Substitutions in a helical minibinder against a Helicobacter pentapeptide repeat protein

The starting design was a 75-residue minibinder that laid two helices against a pentapeptide repeat-containing protein from Helicobacter. All structures and outcomes were computed, with no affinity measurements behind them.

Target sequence, possibly one domain of the protein: MQTNYAFMDLSNTDFSHQFLHSCNFAGSNLQGCNFSHCTLSYSNFRSANLGGANLTSCNLLGTDLSKANLEGVNFALCIGNGVDVFSMQLQEVPFVWTKQKLFIGTTSIEIAKFVKNPSQILENLTHSLGGYLHILTQAINLTIGE

Starting binder sequence: DEEKKEKRREALENRSLAFDIFVQTLISFSKLYLEKLKSGKITKKEYDEKYEKLFKELKEIFLKSKKKYKKAKKQ

Here is the predicted structure of the unmutated complex.
């Protein structure tokens, strides 16, 4: 169901666990909102303020996040939109990243820290993941070098 | 303006799908060839050469979709 939430002040609203496919949030104040476990696929967040919002476990496929404020957003466990938020799963471990953060499962590190020493993430992960580290590293370098 | 919005939406979708294809193709390649490397059926050099060739091809496709998206976004 397409719902129009454009240009509204919806700060600190709990939207968790909802099917919000193709919804319009353009220009809205969504600061501190809880979107955890939402399907947000193809939704429009253009110019929205999502600062501090919880987007854990969201499906962001096809979302428009252009010009949105994403400061402090938690993207852990998302399916990314492949433009602003990127995701992949390697050996059952979910990875999500932006230009600022790499989320590994529910924890995160700064992207700069990962790029400086990518192998550091293997300390708490399975040995078999090491054979795939180059894929993650190249995908991150390709996407943040923009 | 409606035509420009549609072009931006299409470019966004194409960009999003291009990244997913890039990732899934590399993962599928690695699942197949890392097992061969581990069992000794291919050498490290053979794996690296095949991987690098595939990566360069996928990177070019991905970067083209990114340029199209940037042009559409500026409109």
């Amino acid at each position: 169901m397409q719902t129009n939430y454009a240009f509204m002040d919806l700060s600190n609203t709990d939207f968790s666990h909802q099917f919000l496919h193709s919804c319009n949030f353009a220009g809205s104040n969504l600061q501190g909102c809880n979107f955890s476990h939402c399907t947000l696929s193809y939704s429009n967040f253009r110019s929205a303020n999502l600062g501090g919002a919880n987007l854990t476990s969201c499906n962001l496929l096809g979302t428009d996040l252009s010009k949105a404020n994403l400061e402090g957003v938690n993207f852990a466990l998302c399916i990314g939109n492949g433009v602003d938020v990127f995701s992949m799963q390697l050996q059952e471990v979910p990875f999500v990243w932006t230009k600022q953060k790499l989320f590994i499962g529910t924890t995160s590190i700064e992207i700069a820290k990962f790029v400086k020493n990518p192998s550091q993430i293997l300390e708490n992960l399975t040995h078999s993941l090491g054979g795939y580290l180059h894929i993650l590293t190249q995908a991150i370098n390709l996407t943040i070098g923009e | 303006d409606e035509e420009k919005k549609e072009k931006r939406r299409e470019a966004l979708e194409n960009r999003s799908l291009a990244f997913d294809i890039f990732v899934q193709t590399l993962i599928s390649f690695s699942k197949l060839y890392l097992e061969k490397l581990k069992s000794g059926k291919i050498t490290k050099k053979e794996y690296d050469e095949k991987y690098e060739k595939l990566f360069k091809e996928l990177k070019e496709i991905f970067l083209k979709s990114k340029k199209k998206y940037k042009k559409a976004k500026k409109q």

The binder's first helix ran from the target's loops around Tyr42 and Val83, across the strand residues Phe86, Met88, Leu90 and Trp97, to Tyr132 on a target helix. Its second helix followed that target helix past His134, Gln138 and Leu142 toward Glu146. Each subsequent design carried substitutions in the current lead, initially the starting design, and was compared with it.

(1) The first design changed phenylalanine 22 to tyrosine and lysine 31 to aspartate, and the predicted verdict was stronger binding. Tyr22 kept the old ring's contacts with target Ala139 and Leu142. Asp31 lay against target Tyr132, as lysine had, but added a hydrogen bond, plausibly because a carboxylate readily accepts one from a tyrosine hydroxyl. Neither substitution was tested alone, and both were carried forward in the new lead.

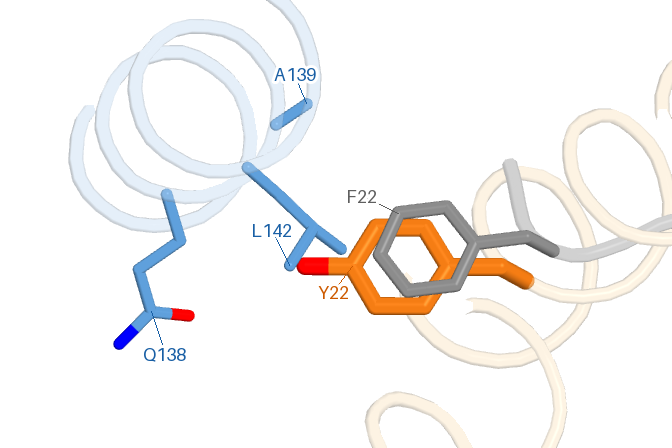
Phenylalanine 22 to tyrosine beside target Gln138, Ala139 and Leu142, with the old side chain gray, the new one orange and target residues blue. Here and below, any dashes link polar atoms that lie close in one sampled model; the text follows the consensus of the predictions, so the two can differ.

(2) Phenylalanine 19 to valine, phenylalanine 62 to asparagine and lysine 66 to tyrosine were modeled together and appeared to impair binding severely. No reliable placement emerged. In the lead, Phe19 had rested among target Gly82, Phe86, Trp97 and Thr143, Phe62 had covered target Leu142 and Thr143, and Lys66 had hydrogen-bonded to the target backbone. Removing both rings probably stripped away much of the hydrophobic contact.

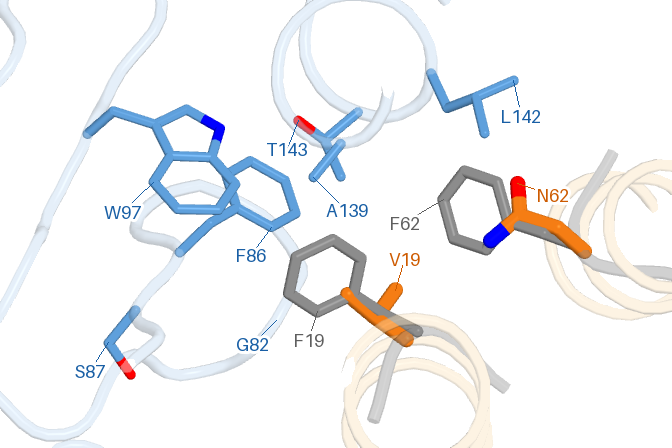
Phenylalanine 19 to valine and phenylalanine 62 to asparagine near target Phe86, Trp97, Leu142 and Thr143.

(3) For tyrosine 51 to lysine with leucine 63 to methionine, the prediction was much reduced binding. Tyr51 had lain against target His134, Ile135 and Gln138 and hydrogen-bonded to the glutamine, whereas the flexible lysine only grazed His134. Met63 made little of leucine's contact with target Leu142, and binder Tyr47 lost its hydrogen bond to target His134.

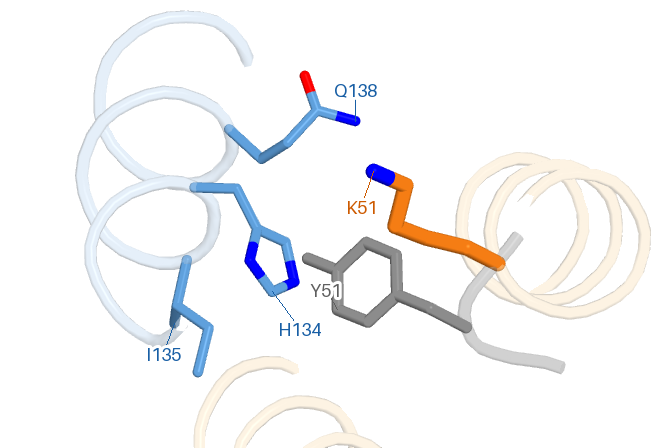
Tyrosine 51 to lysine beside target His134, Ile135 and Gln138.

(4) With tyrosine 51 to phenylalanine, lysine 59 to phenylalanine and lysine 66 to methionine, computed affinity fell sharply. The binder could not be positioned with confidence. Phenylalanine lacked the hydroxyl for bonding to target Gln138, methionine could not replace lysine's bonds to the backbone of target Leu142 and Gly145, and a bulky ring replaced the chain beside Leu142. Any of these may have contributed.

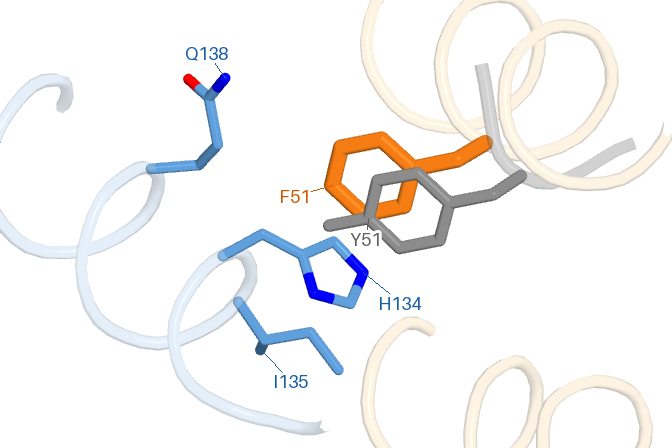
Tyrosine 51 to phenylalanine beside target His134, Ile135 and Gln138.

(5) Carrying arginine 9 to phenylalanine and leucine 12 to phenylalanine, the binder was predicted to bind about as well as the current lead. Phe9 reached target Tyr42, where arginine had made no steady contact, and Phe12 settled against target Gly62, Asn81 and Val83, where leucine had made only light contact. Extra aromatic surface along these loops apparently offered little, and the pair was not kept.

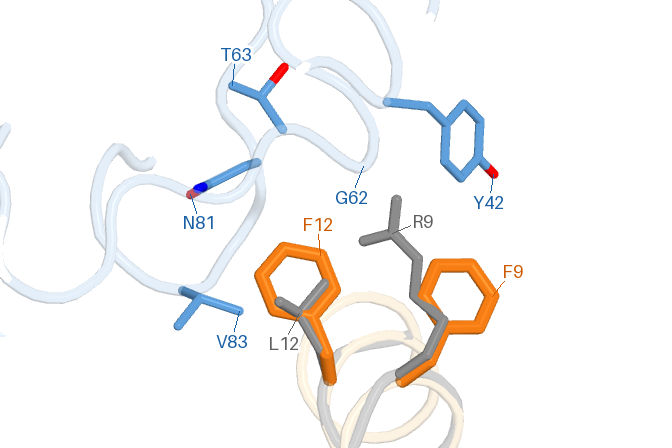
Arginine 9 to phenylalanine and leucine 12 to phenylalanine near target Tyr42, Gly62, Asn81 and Val83.

(6) Phenylalanine 19 to valine, paired with aspartate 31 to phenylalanine, was predicted to be strongly destabilizing for binding. No dependable complex was obtained. Valine was probably too short to span the site between target Phe86 and Trp97, while phenylalanine could not reproduce aspartate's hydrogen bond to target Tyr132. The resemblance to design 2 cast suspicion on their shared valine.

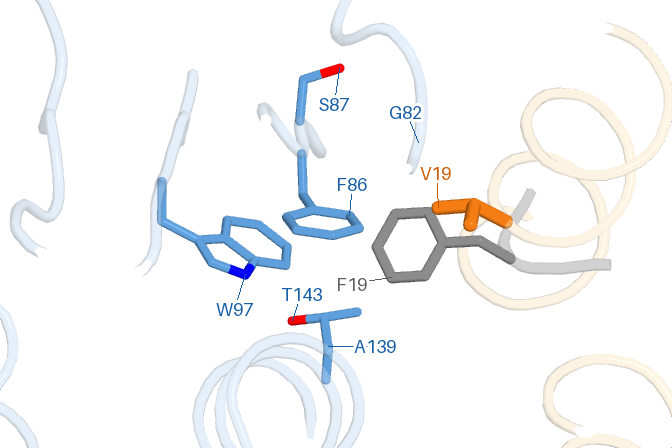
Phenylalanine 19 to valine among target Gly82, Phe86, Trp97 and Thr143.

(7) A model combining tyrosine 51 to aspartate, phenylalanine 55 to asparagine and lysine 59 to leucine indicated greatly impaired binding. Asp51 hydrogen-bonded to target His134, Asn55 bonded to target Gln138, and Leu59 retained contact with target Leu142. The new bonds apparently did not compensate for losing the rings against the target helix, particularly tyrosine's reach to Ile135. Binder Tyr47 also lost its bond to His134.

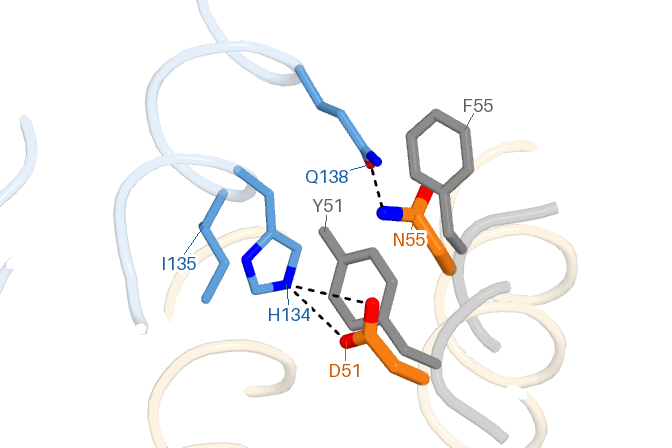
Tyrosine 51 to aspartate and phenylalanine 55 to asparagine beside target His134, Ile135 and Gln138.

(8) For serine 16 to tyrosine, serine 30 to valine and lysine 66 to arginine, the prediction was enhanced binding. Tyr16 exchanged serine's hydrogen bond to the backbone of target Asn81 for contact with target Leu61. Val30 extended the contact at target Tyr132 to Ile135, a nonpolar patch suited to its methyl groups. Arg66 traded lysine's backbone bonds for a salt bridge with target Glu146. Credit could not be divided, and all three passed into the new lead.

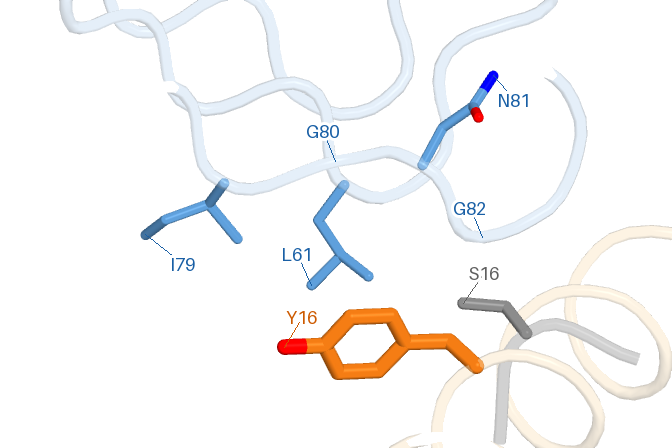
Serine 16 to tyrosine near target Leu61, Ile79 and Asn81.

(9) After valine 30 to leucine, aspartate 31 to tyrosine and arginine 66 to isoleucine, predicted affinity dropped steeply. Leu30 still met target Tyr132 and Ile135, but Tyr31 merely brushed target Gln91 and Tyr132, without aspartate's hydrogen bond. Ile66 touched target Glu146 but had no charge to pair with it. The lost polar interactions offered a likely explanation.

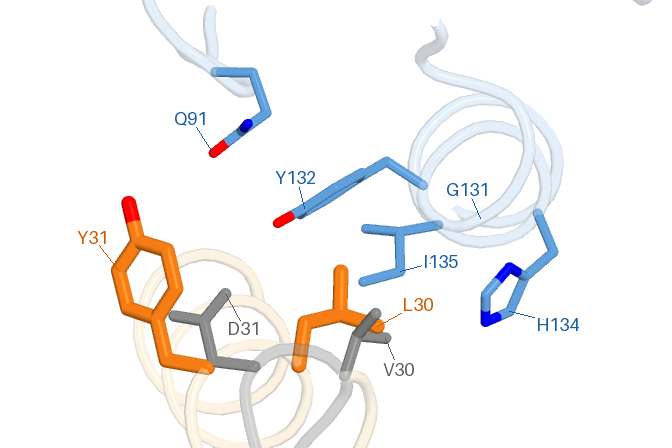
Valine 30 to leucine and aspartate 31 to tyrosine near target Gln91, Tyr132 and Ile135.

(10) With arginine 9 to tryptophan, arginine 15 to phenylalanine and tyrosine 51 to asparagine, the modeled interaction was weaker than the current lead's. Trp9 preserved the contact arginine now made with target Tyr42, while Phe15 gave up a hydrogen bond to the backbone of target Gly82. Asn51 scarcely reached target His134 and lost Ile135 and Gln138, again suggesting that a small polar group could not replace tyrosine.

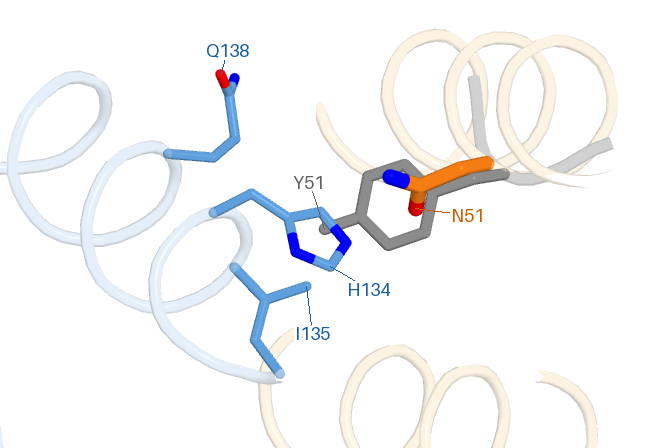
Tyrosine 51 to asparagine beside target His134, Ile135 and Gln138.

(11) Glutamate 13 to proline, arginine 15 to tyrosine and leucine 63 to threonine were together predicted to destabilize binding. Tyr15 maintained arginine's bond to the backbone of target Gly82, and Thr63 remained as marginal at target Leu142 as leucine had become. Pro13 lost glutamate's hydrogen bond to target Tyr42 and, lacking a backbone amide hydrogen, may also have disturbed the first helix.

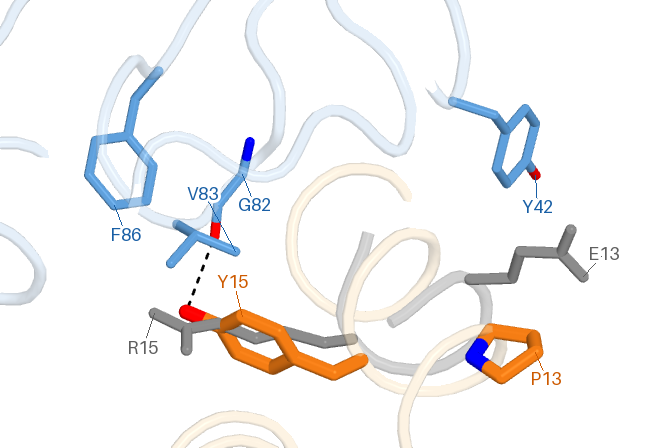
Glutamate 13 to proline and arginine 15 to tyrosine near target Tyr42, Gly82 and Val83.

(12) The model with phenylalanine 19 to tryptophan, aspartate 31 to asparagine and arginine 66 to lysine appeared to bind less well. Trp19 kept phenylalanine's contacts, added target Gly82 and Met88, and hydrogen-bonded to the backbone of target Ser87. Asn31 still bonded to target Tyr132, but Lys66 did not maintain the salt bridge to target Glu146. That loss may have outweighed the added contact, or the larger ring may have fitted less comfortably.

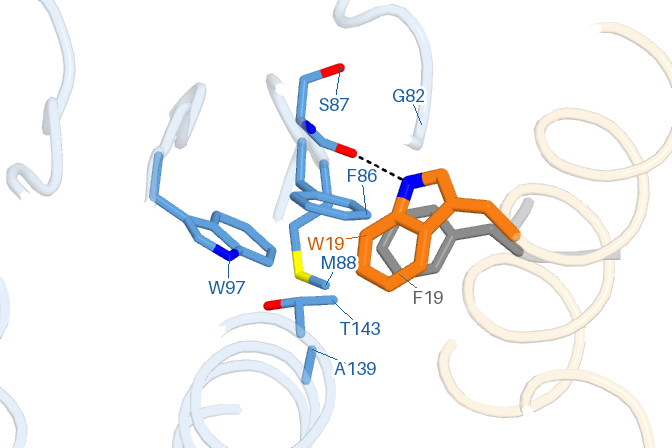
Phenylalanine 19 to tryptophan among target Phe86, Ser87, Met88 and Trp97.

(13) For leucine 12 to glutamine, phenylalanine 19 to lysine and lysine 59 to alanine, the prediction was a large reduction in binding. The binder's position became uncertain. Leu12 had touched target Gly62 and Val83, and Lys59 target Leu142. The likeliest cause was putting a charge in Phe19's largely hydrophobic site beside target Phe86, Trp97 and Ala139.

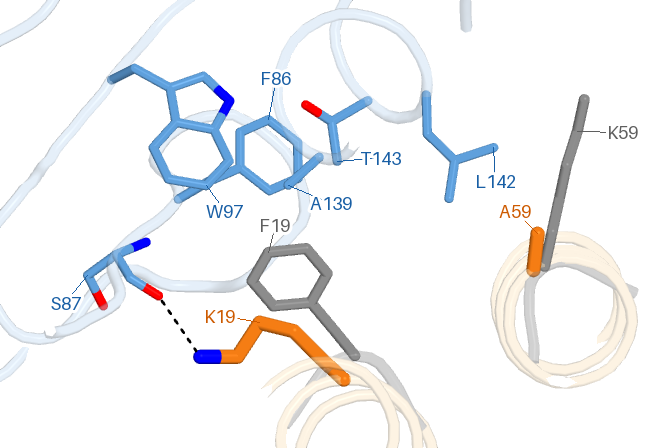
Phenylalanine 19 to lysine and lysine 59 to alanine near target Phe86, Trp97, Ala139 and Leu142.

(14) With arginine 15 to methionine, glutamate 52 to lysine and phenylalanine 55 to glutamate, computed affinity rose. Met15 lost the bond to target Gly82 and only skimmed it and Val83. Lys52 lost glutamate's faint contact with target Gln138, while Glu55 lay against that residue as phenylalanine had. Binder Arg66 gained a hydrogen bond to the backbone of target Leu142, but the contacts did not clearly explain the improvement. All three substitutions were carried forward.

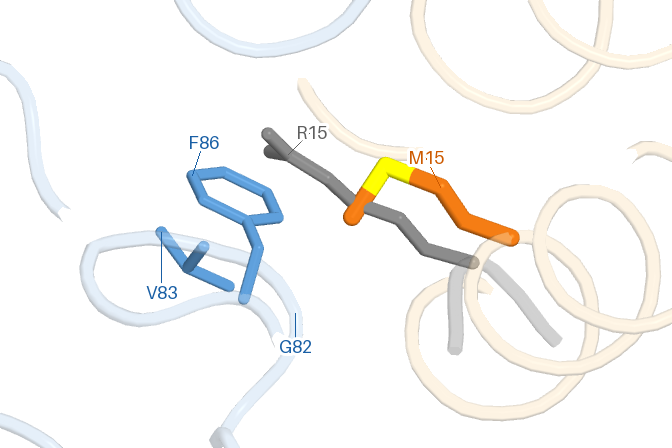
Arginine 15 to methionine near target Gly82, Val83 and Phe86.

(15) Carrying methionine 15 to glycine and phenylalanine 19 to serine, the binder was predicted to interact far more weakly than the current lead. No trustworthy binding arrangement was found. Serine presumably left empty the space the ring had filled against target Trp97, Ala139 and Thr143. Methionine had made little contact, although glycine may have loosened the helix.

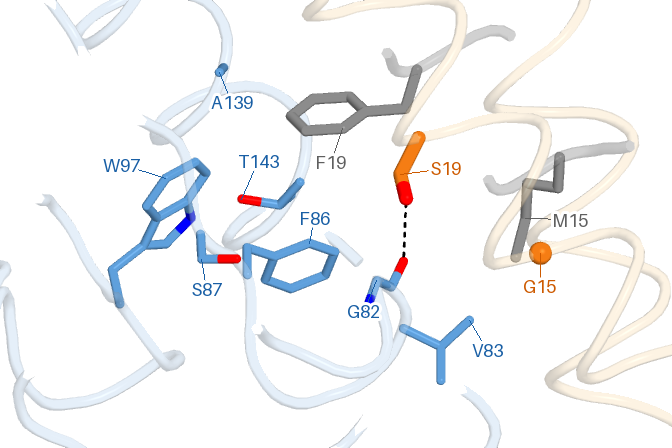
Methionine 15 to glycine and phenylalanine 19 to serine near target Gly82, Val83, Trp97 and Thr143.

(16) Lysine 59 to alanine with lysine 73 to alanine was predicted to be roughly neutral for binding. Ala59 still touched target Leu142, and position 73 exchanged a slight contact with target Ser66 for a backbone hydrogen bond to target Arg46. Neither lysine seemed essential, which argued against Ala59 as the main cause in design 13. The lead was unchanged.

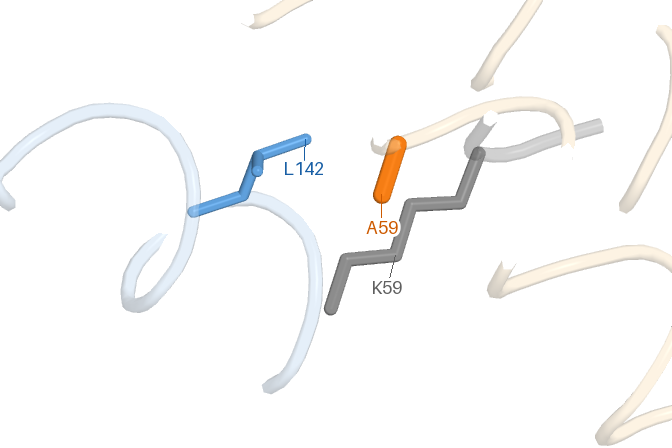
Lysine 59 to alanine beside target Leu142.

(17) Leucine 26 to isoleucine and valine 30 to alanine, modeled together, appeared to impair binding. Ile26 still met target Ile135 and Ala30 still met target Tyr132, so the contacts gave no clear explanation. Altered branching and a smaller side chain may have filled this nonpolar patch less snugly.

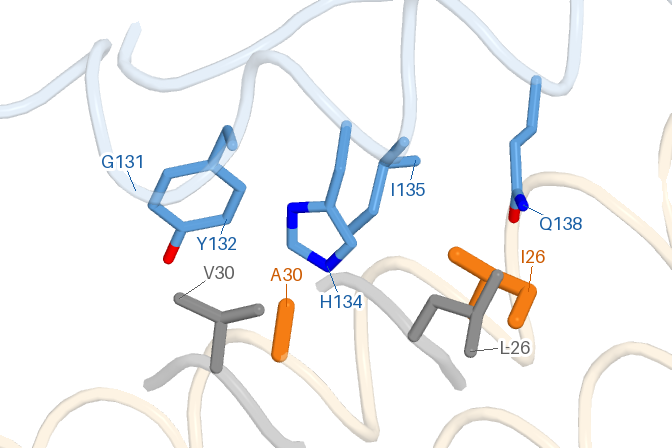
Leucine 26 to isoleucine and valine 30 to alanine near target Gly131, Tyr132 and Ile135.

Design 14 was the best overall, combining the substitutions of designs 1, 8 and 14. It was predicted to bind far better than the starting design, with a confidently modeled interface.

Final binder sequence: DEEKKEKRREALENMYLAFDIYVQTLISFVDLYLEKLKSGKITKKEYDEKYKKLEKELKEIFLKSRKKYKKAKKQ

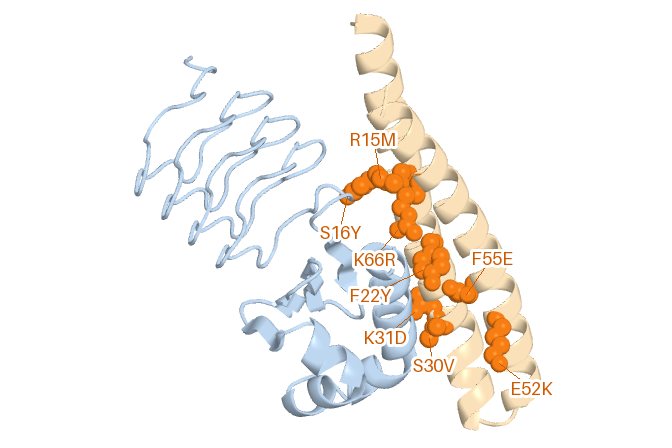
The final complex, with the target pale blue, the binder pale orange and side chains differing from the start shown as orange spheres.

The predictions favored a hydrophobic center on the binder's first helix: Phe19 against target Trp97, Ala139 and Thr143, an aromatic residue at 22 against target Ala139 and Leu142, and aliphatic residues at 23, 26, 27 and 30 along target Met88, Ile135, Leu90 and Tyr132. On the second helix they favored Tyr51, offering both a ring and a hydroxyl to target His134 and Gln138, with Phe62 and Leu63 covering target Leu142. Around this center, the preferred designs placed Tyr16 against target Leu61, Asp31 at the hydroxyl of target Tyr132, and Arg66 opposite target Glu146.

Because substitutions came in groups, these preferences remained inferences. Every design replacing Phe19 or Tyr51 had weaker predicted binding, and small or charged residues there appeared especially worth avoiding. The predictions also disfavored aromatic residues at 31, uncharged residues at 66, and proline or glycine within the first helix. Positions 9, 12, 59 and 73 tolerated some change, but added contacts alone did not ensure better predicted binding.